# Fitting a nanobody to a DinB-like protein

Let's begin with the surface our binder covers: a mostly helical patch where aromatic and other hydrophobic side chains lie among charged and polar ones. It belongs to a DinB-like domain-containing protein from Bacillaceae, and the binder is a nanobody of 125 residues. Every structure and binding effect here is inferred by computation rather than observed.

The target sequence: MKEKIIKEKSRIAEWALSLKDVPEDLWFMSFKEGSWGTGEVIAHLMFWDHFVMDSRLKPFLNNEGLPDLTIDVQKINDTAAAYARSSDKQELIVEFVSARNELAGLLYSMPIEMFSQAISGKGITWSHYLLGLIEHDKNHQNQIDNFF

The starting nanobody: QVQLVETGGGLVQTGGSLRLSCKASGRPFSAYDYGWFRQAPGKERDFVAKIKWLDGTTTYADSVKGRFTISRDNASNMVYLLMNNLKPEDTAVYYCAAGFNFSPYDVSESRFKYWGQGTQVTVSS

The predicted pose of the binder on its target:
């Protein structure tokens, strides 16, 4: 389970490197009217990687309580999209790959028995949560790959 | 890239006040948490204060609580550190720093990707 989760999270970084070949005029082309394009999705994945590391994994690994944050999902998503639009494509890809590799490193440092432990206050295990994040990655990867 | 430029340092008497300013340019200001760090001669760089972009929550080192106030102005891309009741031990180079950090508790330097050049604050006895 642990090895599968780390492998699948890391695969998205390798896939993102292939997006350096997307032409600049297609990078922000919307998948449909009113939606994000590729650049916005990459920043979205990166921002949520930082959230998972800082607000879930690191507090758990440090024996801290999970922070009681007021989570404005729409604000995070809108901020990520704006970040993408003000970023160079190749720099944004490198930043995402760096964030995803850091996330994979944190997952590697998790003791294997902790993957079956319940997340405090969530009613699911770390494995279940992380597998959901992998499905989210694959959905966005498919969204981008099917557009091209 | 994000560029950070600190101003407002200088020489001040014990008990005095200074306001440091940090101008952020480049990527969107509101996307980052901002912090102040300081480095005294011959010492490691220490955390002073942080403000979160998500909800505006502030965090302070114990040594400055009640004396220092961090704030930000998104419209002007400015971060401030108001330093009151200054003491000789506050003498240091003060650095503005920026990065992604969703933790309310983690104040480590490693959470901050971008750094200014620093501004000297000297508190005389």
């Amino acid at each position: 389970m642990k090895e599968k989760i780390i492998k699948e999270k890391s695969r998205i970084a390798e896939w993102a490197l292939s997006l350096k070949d997307v032409p600049e005029d297609l990078w922000f082309m919307s998948f449909k009217e009113g939606s994000w394009g590729t650049g916005e999705v990459i920043a979205h994945l990166m921002f949520w990687d930082h959230f998972v590391m800082d607000s879930r994994l690191k507090p758990f690994l440090n024996n801290e309580g999970l922070p009681d944050l007021t989570i404005d999902v729409q604000k995070i998503n809108d901020t990520a999209a704006a970040y993408a639009r003000s970023s160079d494509k190749q720099e944004l890809i490198v930043e995402f790959v760096s964030a995803r590799n850091e996330l994979a490193g944190l997952l590697y440092s998790m003791p294997i028995e902790m993957f079956s432990q319940a997340i405090s206050g969530k009613g699911i295990t770390w494995s279940h949560y992380l597998l959901g994040l992998i499905e989210h990655d694959k959905n966005h990867q498919n969204q981008i790959d099917n557009f091209f | 890239q994000v560029q950070l430029v600190e101003t407002g340092g200088g020489l001040v008497q014990t008990g005095g006040s200074l306001r440091l300013s940090c101008k952020a340019s480049g990527r969107p200001f509101s996307a980052y948490d901002y912090g102040w760090f300081r480095q005294a001669p011959g010492k490691e760089r220490d955390f002073v204060a942080k403000i979160k972009w998500l909800d505006g929550t502030t965090t302070y080192a114990d040594s400055v609580k009640g004396r220092f106030t961090i704030s930000r102005d998104n419209a002007s891309n400015m971060v401030y550190l108001l330093m009151n009741n200054l003491k000789p031990e506050d003498t240091a180079v003060y650095y503005c720093a920026a990065g992604f950090n969703f933790s309310p508790y983690d104040v480590s330097e490693s959470r901050f990707k971008y750094w200014g050049q620093g501004t000297q604050v000297t508190v005389s006895s």

Numbering runs sequentially along each chain, with no antibody scheme. At the start, the binder's CDR1 loop gathers around target Y83. In CDR2, W53 lies against target F47, K75, I76 and T79, while in CDR3, F100 and F102 cover target M46, F47, H50 and F51. Each round mutates the best design so far, which we call the reference, and is judged against it.

## Round 1: N101Y+S103N

We start in CDR3 with N101Y+S103N, which is predicted to diminish binding sharply. Both original residues only graze target D54, and the variant cannot be placed with confidence. Perhaps larger side chains disturb the loop carrying binder F100 and F102, but we cannot separate the two mutations. We keep the starting design.

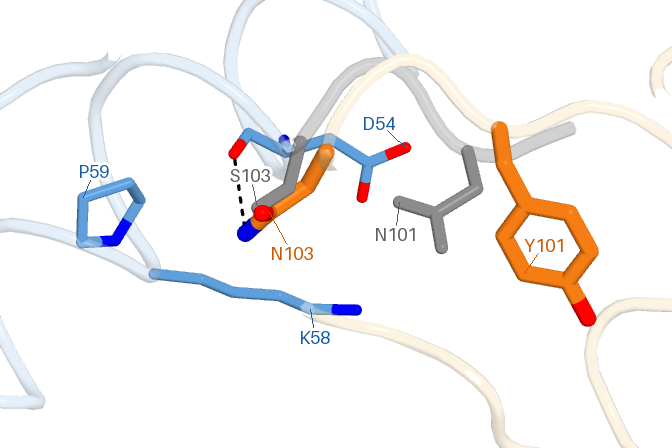
Binder N101Y+S103N near target D54, K58 and P59, with old side chains in gray, new ones in orange and target residues in blue. Dashes in these pictures mark polar contacts in a single prediction; a bond that most other predictions lack is treated as absent in the text.

## Round 2: D55G

D55G, in CDR2, is computed to be unfavorable, so the reference stays. Binder D55 has no lasting contact with the target, and the glycine variant has no reliable pose. Glycine may loosen the loop in this sequence, but the contacts offer no explanation.

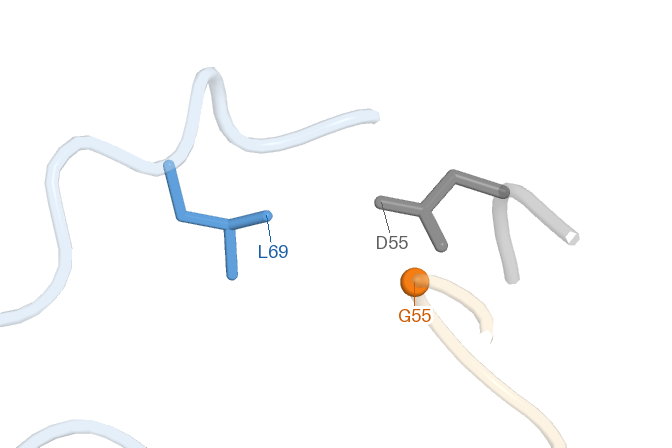
Binder D55G, shown with target L69.

## Round 3: S103L+R111N

With S103L+R111N in CDR3, the nanobody is expected to be a much weaker binder, and we set the pair aside. Binder S103 brushes target D54, while R111 forms salt bridges with target D54 and E102, despite the like charge of target K58 nearby. The new contacts are uncertain, but neutral asparagine cannot keep those bridges, which may be part of the cost.

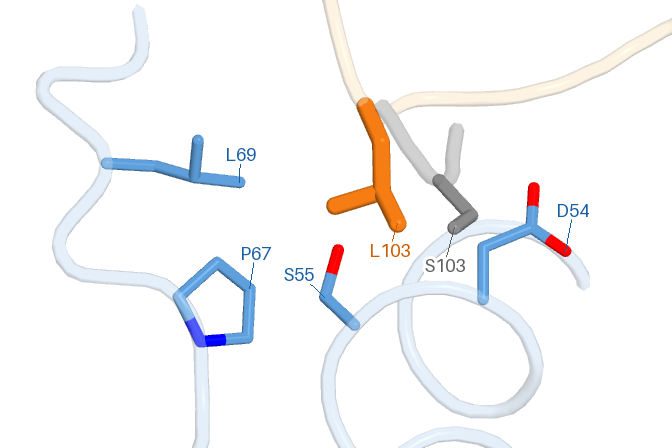
Binder S103L amid target D54, S55, P67 and L69.

## Round 4: S103D

Now take S103D alone: the modelled interface deteriorates greatly, and serine stays. The mutation puts a carboxylate where serine lightly meets target D54. Repulsion between the acids is a reasonable inference, though we have no dependable pose to check it against.

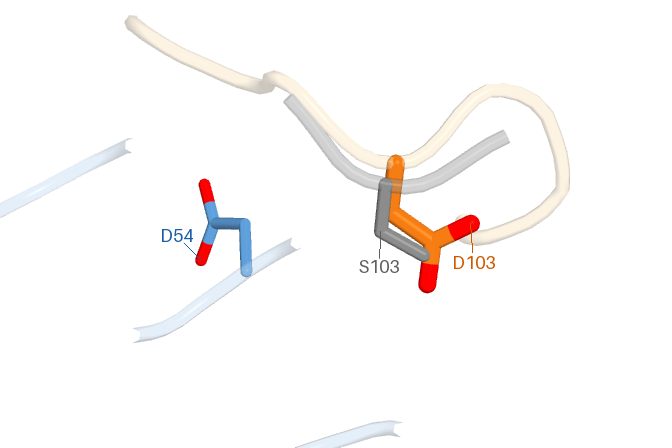
Binder S103D beside target D54.

## Round 5: P104T+R111Y

P104T+R111Y, also in CDR3, is predicted to diminish binding and is dropped. In the reference, P104 rests against target P67, and R111 pairs with target D54 and E102. Threonine relaxes proline's backbone constraint and tyrosine removes a positive charge. Either could matter, since the variant's placement is unresolved.

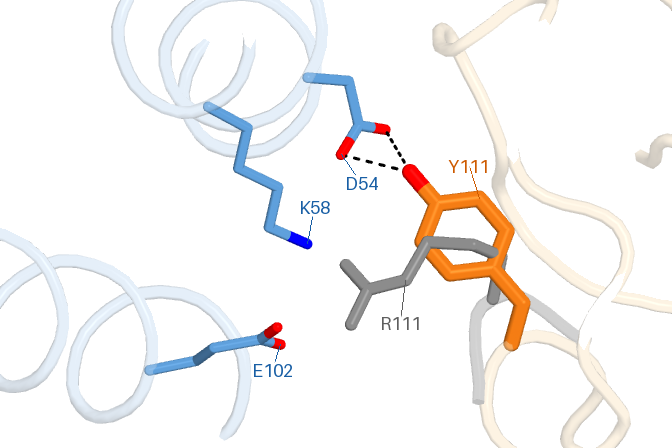
Binder R111Y with target D54, K58 and E102.

## Round 6: N101S+R111Y

The combination N101S+R111Y is computed to be unfavorable, leaving the reference unchanged. Binder N101 has only a glancing contact with target D54 to lose, whereas R111 has its salt bridges. No trustworthy pose emerges. We may suspect the missing charge, but R111 has not been changed alone.

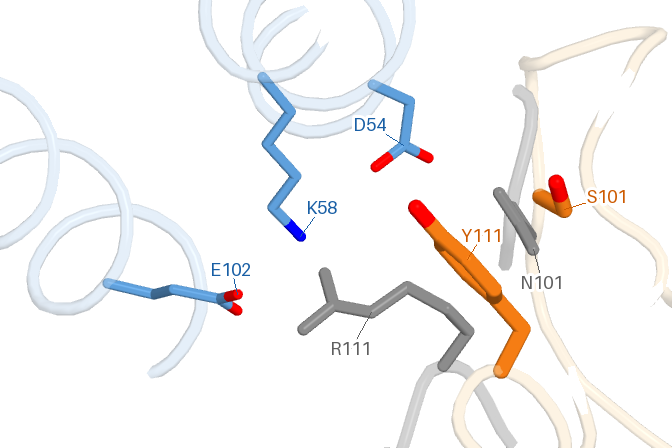
Binder N101S+R111Y near target D54, K58 and E102.

## Round 7: A31R+F102W

A31R+F102W enlarges a residue in each of CDR1 and CDR3, and the result is expected to be a weaker binder. Binder A31 touches target Y83. Binder F102 sits against target H50, F51 and D54, with backbone hydrogen bonds to D54 and S55. The extra bulk may not fit, although the new arrangement is uncertain. Neither mutation is kept.

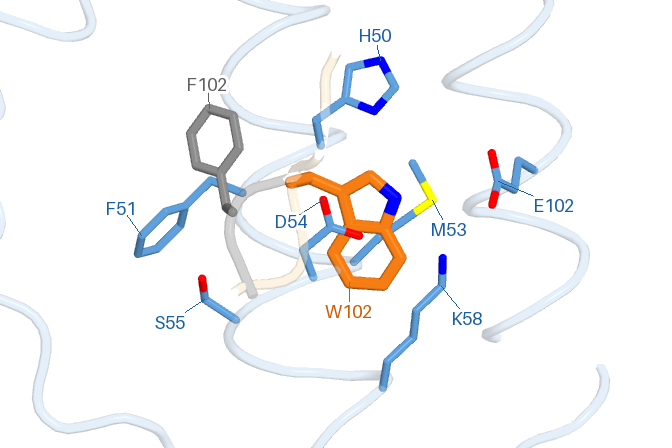
Binder F102W, laid onto the earlier design's pose, among target residues including H50, F51, D54 and S55.

## Round 8: S30D+P104S

With S30D+P104S, the modelled interface improves. In CDR1, residue 30 only skims target T79, whether serine or aspartate. In CDR3, residue 104 trades its packing against target P67 for a faint contact with target L69, and elsewhere binder K113 loses its salt bridge to target E95.

These contacts do not explain the gain. Serine might let CDR3 settle more comfortably, but the credit belongs to the pair, and both mutations enter the reference.

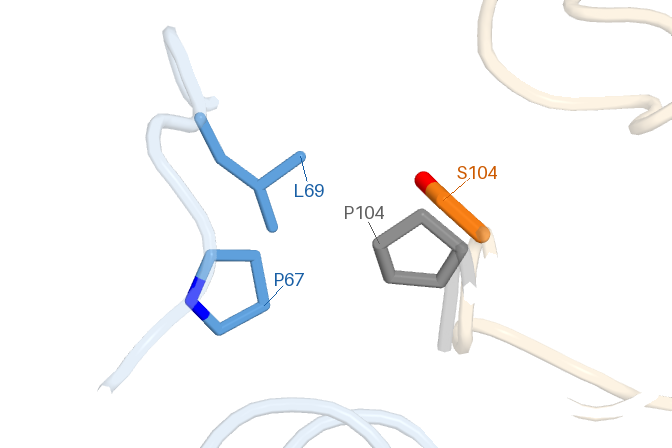
Binder P104S with target P67 and L69.

## Round 9: D30T+S103V

Next comes D30T+S103V, which is predicted to diminish binding severely and is not retained. Binder D30 and S103 make only marginal contact, with target T79 and D54 respectively, and the variant finds no convincing pose. Branched valine might distort CDR3, or losing the aspartate might matter.

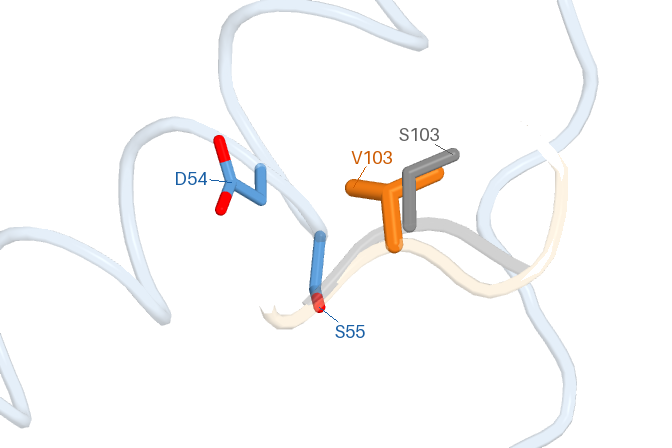
Binder S103V next to target D54 and S55.

## Round 10: Y32E+S104F

Y32E+S104F is computed to be strongly unfavorable, so the reference holds. In CDR1, Y32 both leans on target Y83 and hydrogen-bonds to it, while binder S104 hardly reaches target L69. We cannot say where the variant sits. Glutamate is plausibly a poor substitute for a ring beside Y83, though the bulky phenylalanine may contribute.

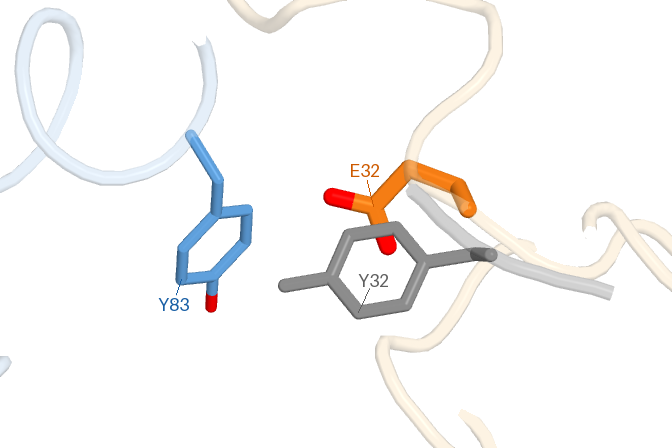
Binder Y32E beside target Y83.

## Round 11: K52N

The single CDR2 mutation K52N is predicted to boost binding, and it joins the reference. Neither lysine nor asparagine holds a steady contact with the target, and binder F102 loses its packing against target I76. The benefit is therefore probably indirect, perhaps through the loop that presents binder W53 and L54.

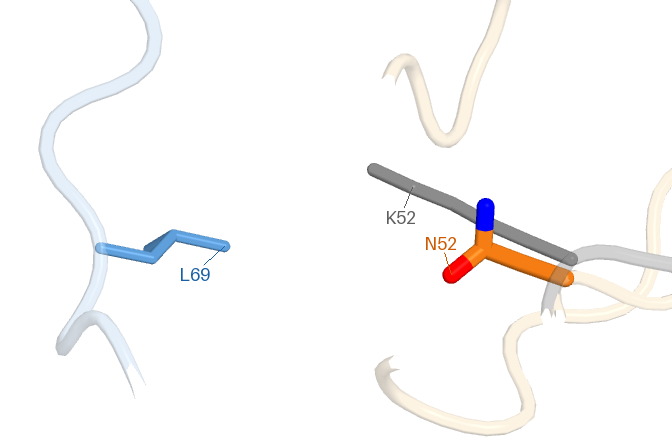
Binder K52N, shown with target L69.

## Round 12: Y32K+Y105F

Under Y32K+Y105F, the modelled interface deteriorates badly, and both tyrosines stay. Binder Y32 hydrogen-bonds to target Y83, whereas Y105, in CDR3, has no consistent partner in this reference. The variant's contacts cannot be assigned. Opposite charges at position 32 have now fared alike, suggesting that the lost ring matters, although each came with another mutation.

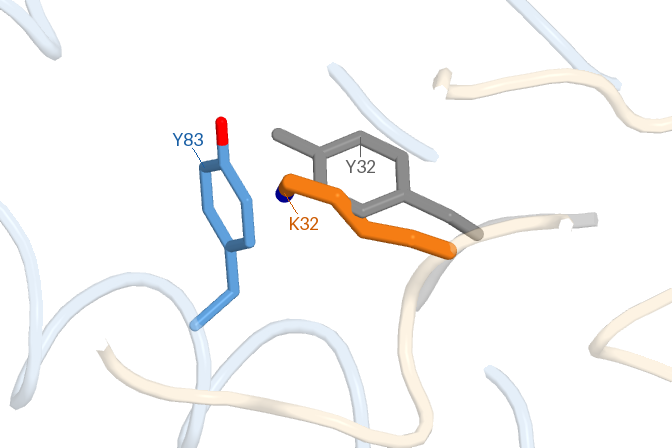
Binder Y32K next to target Y83.

## Round 13: F100M+F102R

F100M+F102R gives what is expected to be a weaker binder, and we discard it. At position 100, methionine keeps target F47 and Y83 but loses M46. At 102, arginine keeps target F47 and D54 but gives up H50, F51 and the backbone hydrogen bond to S55.

Nearby, binder S103 gains packing against target D54, and binder R111 switches its salt bridge from target D54 to E102. Flexible chains appear to cover this aromatic patch less well than flat rings.

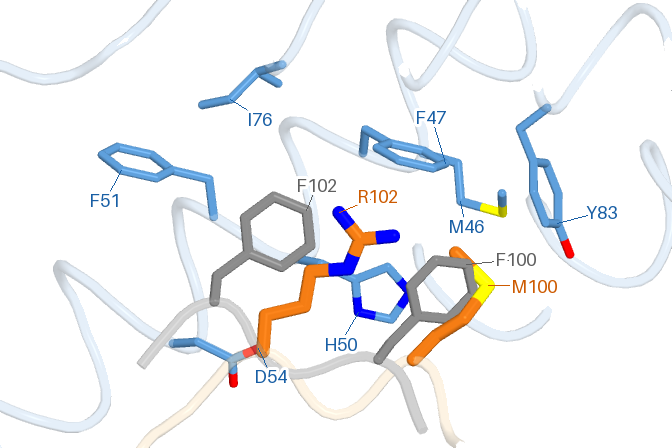
Binder F100M+F102R with target residues including M46, F47, H50, F51, D54 and Y83.

## Round 14: Y32F+D55G

Y32F+D55G is computed to be favorable, and both mutations are carried forward. Without its hydroxyl, binder residue 32 exchanges a hydrogen bond to target Y83 for packing against it. Binder residue 55 still has no stable partner.

Around them, binder R27 gains packing and a hydrogen bond with target S86, and binder P28 shifts from target Y83 to A82. Binder W53 and L54 lose their backbone hydrogen bonds to target K75.

It is tempting to credit phenylalanine, since D55G alone is computed to be unfavorable in round 2. But the background has changed, including nearby K52N, so neither mutation is isolated.

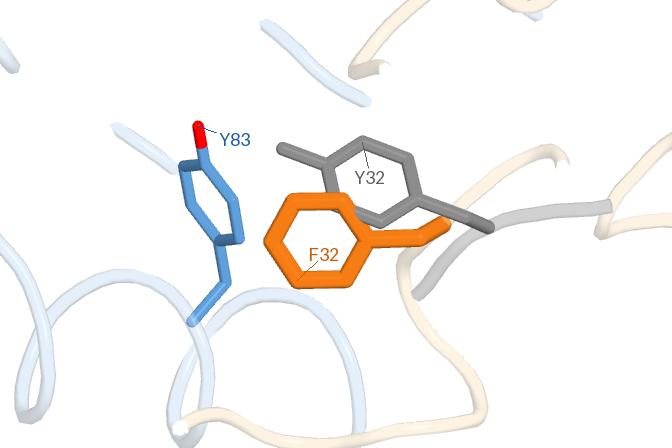
Binder Y32F alongside target Y83.

## Round 15: S103R

S103R leaves predicted binding essentially unchanged, so we keep serine. In this reference, S103 makes a backbone hydrogen bond to target D54 and also hydrogen-bonds to target K58. Arginine instead reaches target S98 with a hydrogen bond and target E102 with packing and a salt bridge.

Meanwhile, binder W53 gains contact with target H50, binder F100 trades target M46 for E95, and binder Y105 loses a hydrogen bond to target E64. The gains and losses seem to cancel. Arginine's reach may offer compensation that the shorter replacements lack.

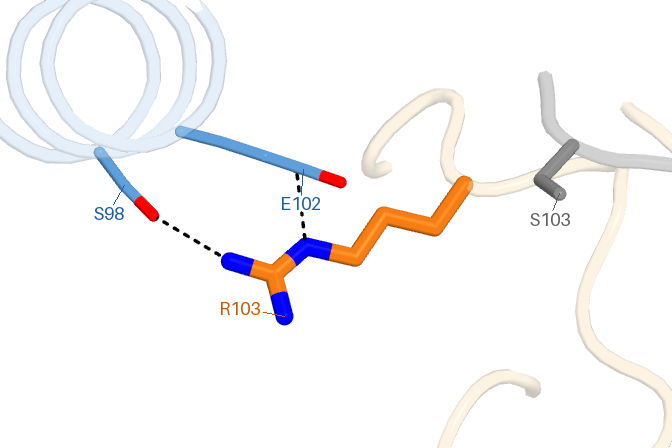
Binder S103R with target S98 and E102, the old binder laid onto the new pose.

## Round 16: F32R+F100H

F32R+F100H is predicted to diminish binding greatly and is left behind. Binder F32 lies against target Y83, and F100 spans target M46, F47, H50 and Y83. The variant yields no credible placement. More polar side chains probably suit this surface poorly, though we cannot apportion the loss.

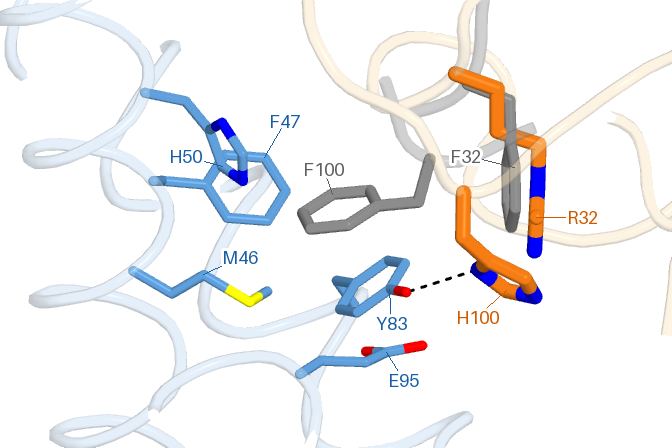
Binder F32R+F100H among target M46, F47, H50, Y83 and E95.

## The final design: S30D+Y32F+K52N+D55G+P104S

The best design overall is the reference from round 14, which includes the mutations of rounds 8 and 11. It is expected to be a much stronger binder than the start, with moderate confidence in its modelled interface.

Its sequence: QVQLVETGGGLVQTGGSLRLSCKASGRPFDAFDYGWFRQAPGKERDFVAKINWLGGTTTYADSVKGRFTISRDNASNMVYLLMNNLKPEDTAVYYCAAGFNFSSYDVSESRFKYWGQGTQVTVSS

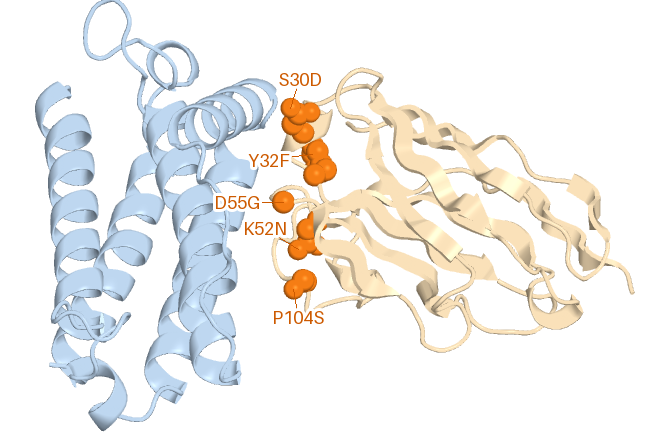
The whole final complex, with the target in pale blue, the binder in pale orange and side chains that differ from the start as orange spheres.

So what does this target want? The predictions favor hydrophobic cover for its helical patch. Binder F100 and F102 share target F47 and H50, while binder A31 and an uncharged ring at 32 meet target Y83. Binder W53 and L54 extend that cover to target I76 and F51, though neither is varied here.

Around this core, the favored model uses polar partners: binder R27 with target S86 and S87, S103 with target D54 and K58, Y105 with target N62 and E64, and K113 with target E91. Serine or arginine suits position 103. The predictions also prefer asparagine to lysine at binder position 52, so residues without direct contacts deserve attention.

They argue against aspartate at binder position 103, beside target D54. More tentatively, because the evidence comes from paired mutations, they disfavor asparagine, leucine or valine there, a charge at 32, and the removal of R111. At 100 and 102, they favor keeping phenylalanine over the larger, more flexible or more polar side chains tried.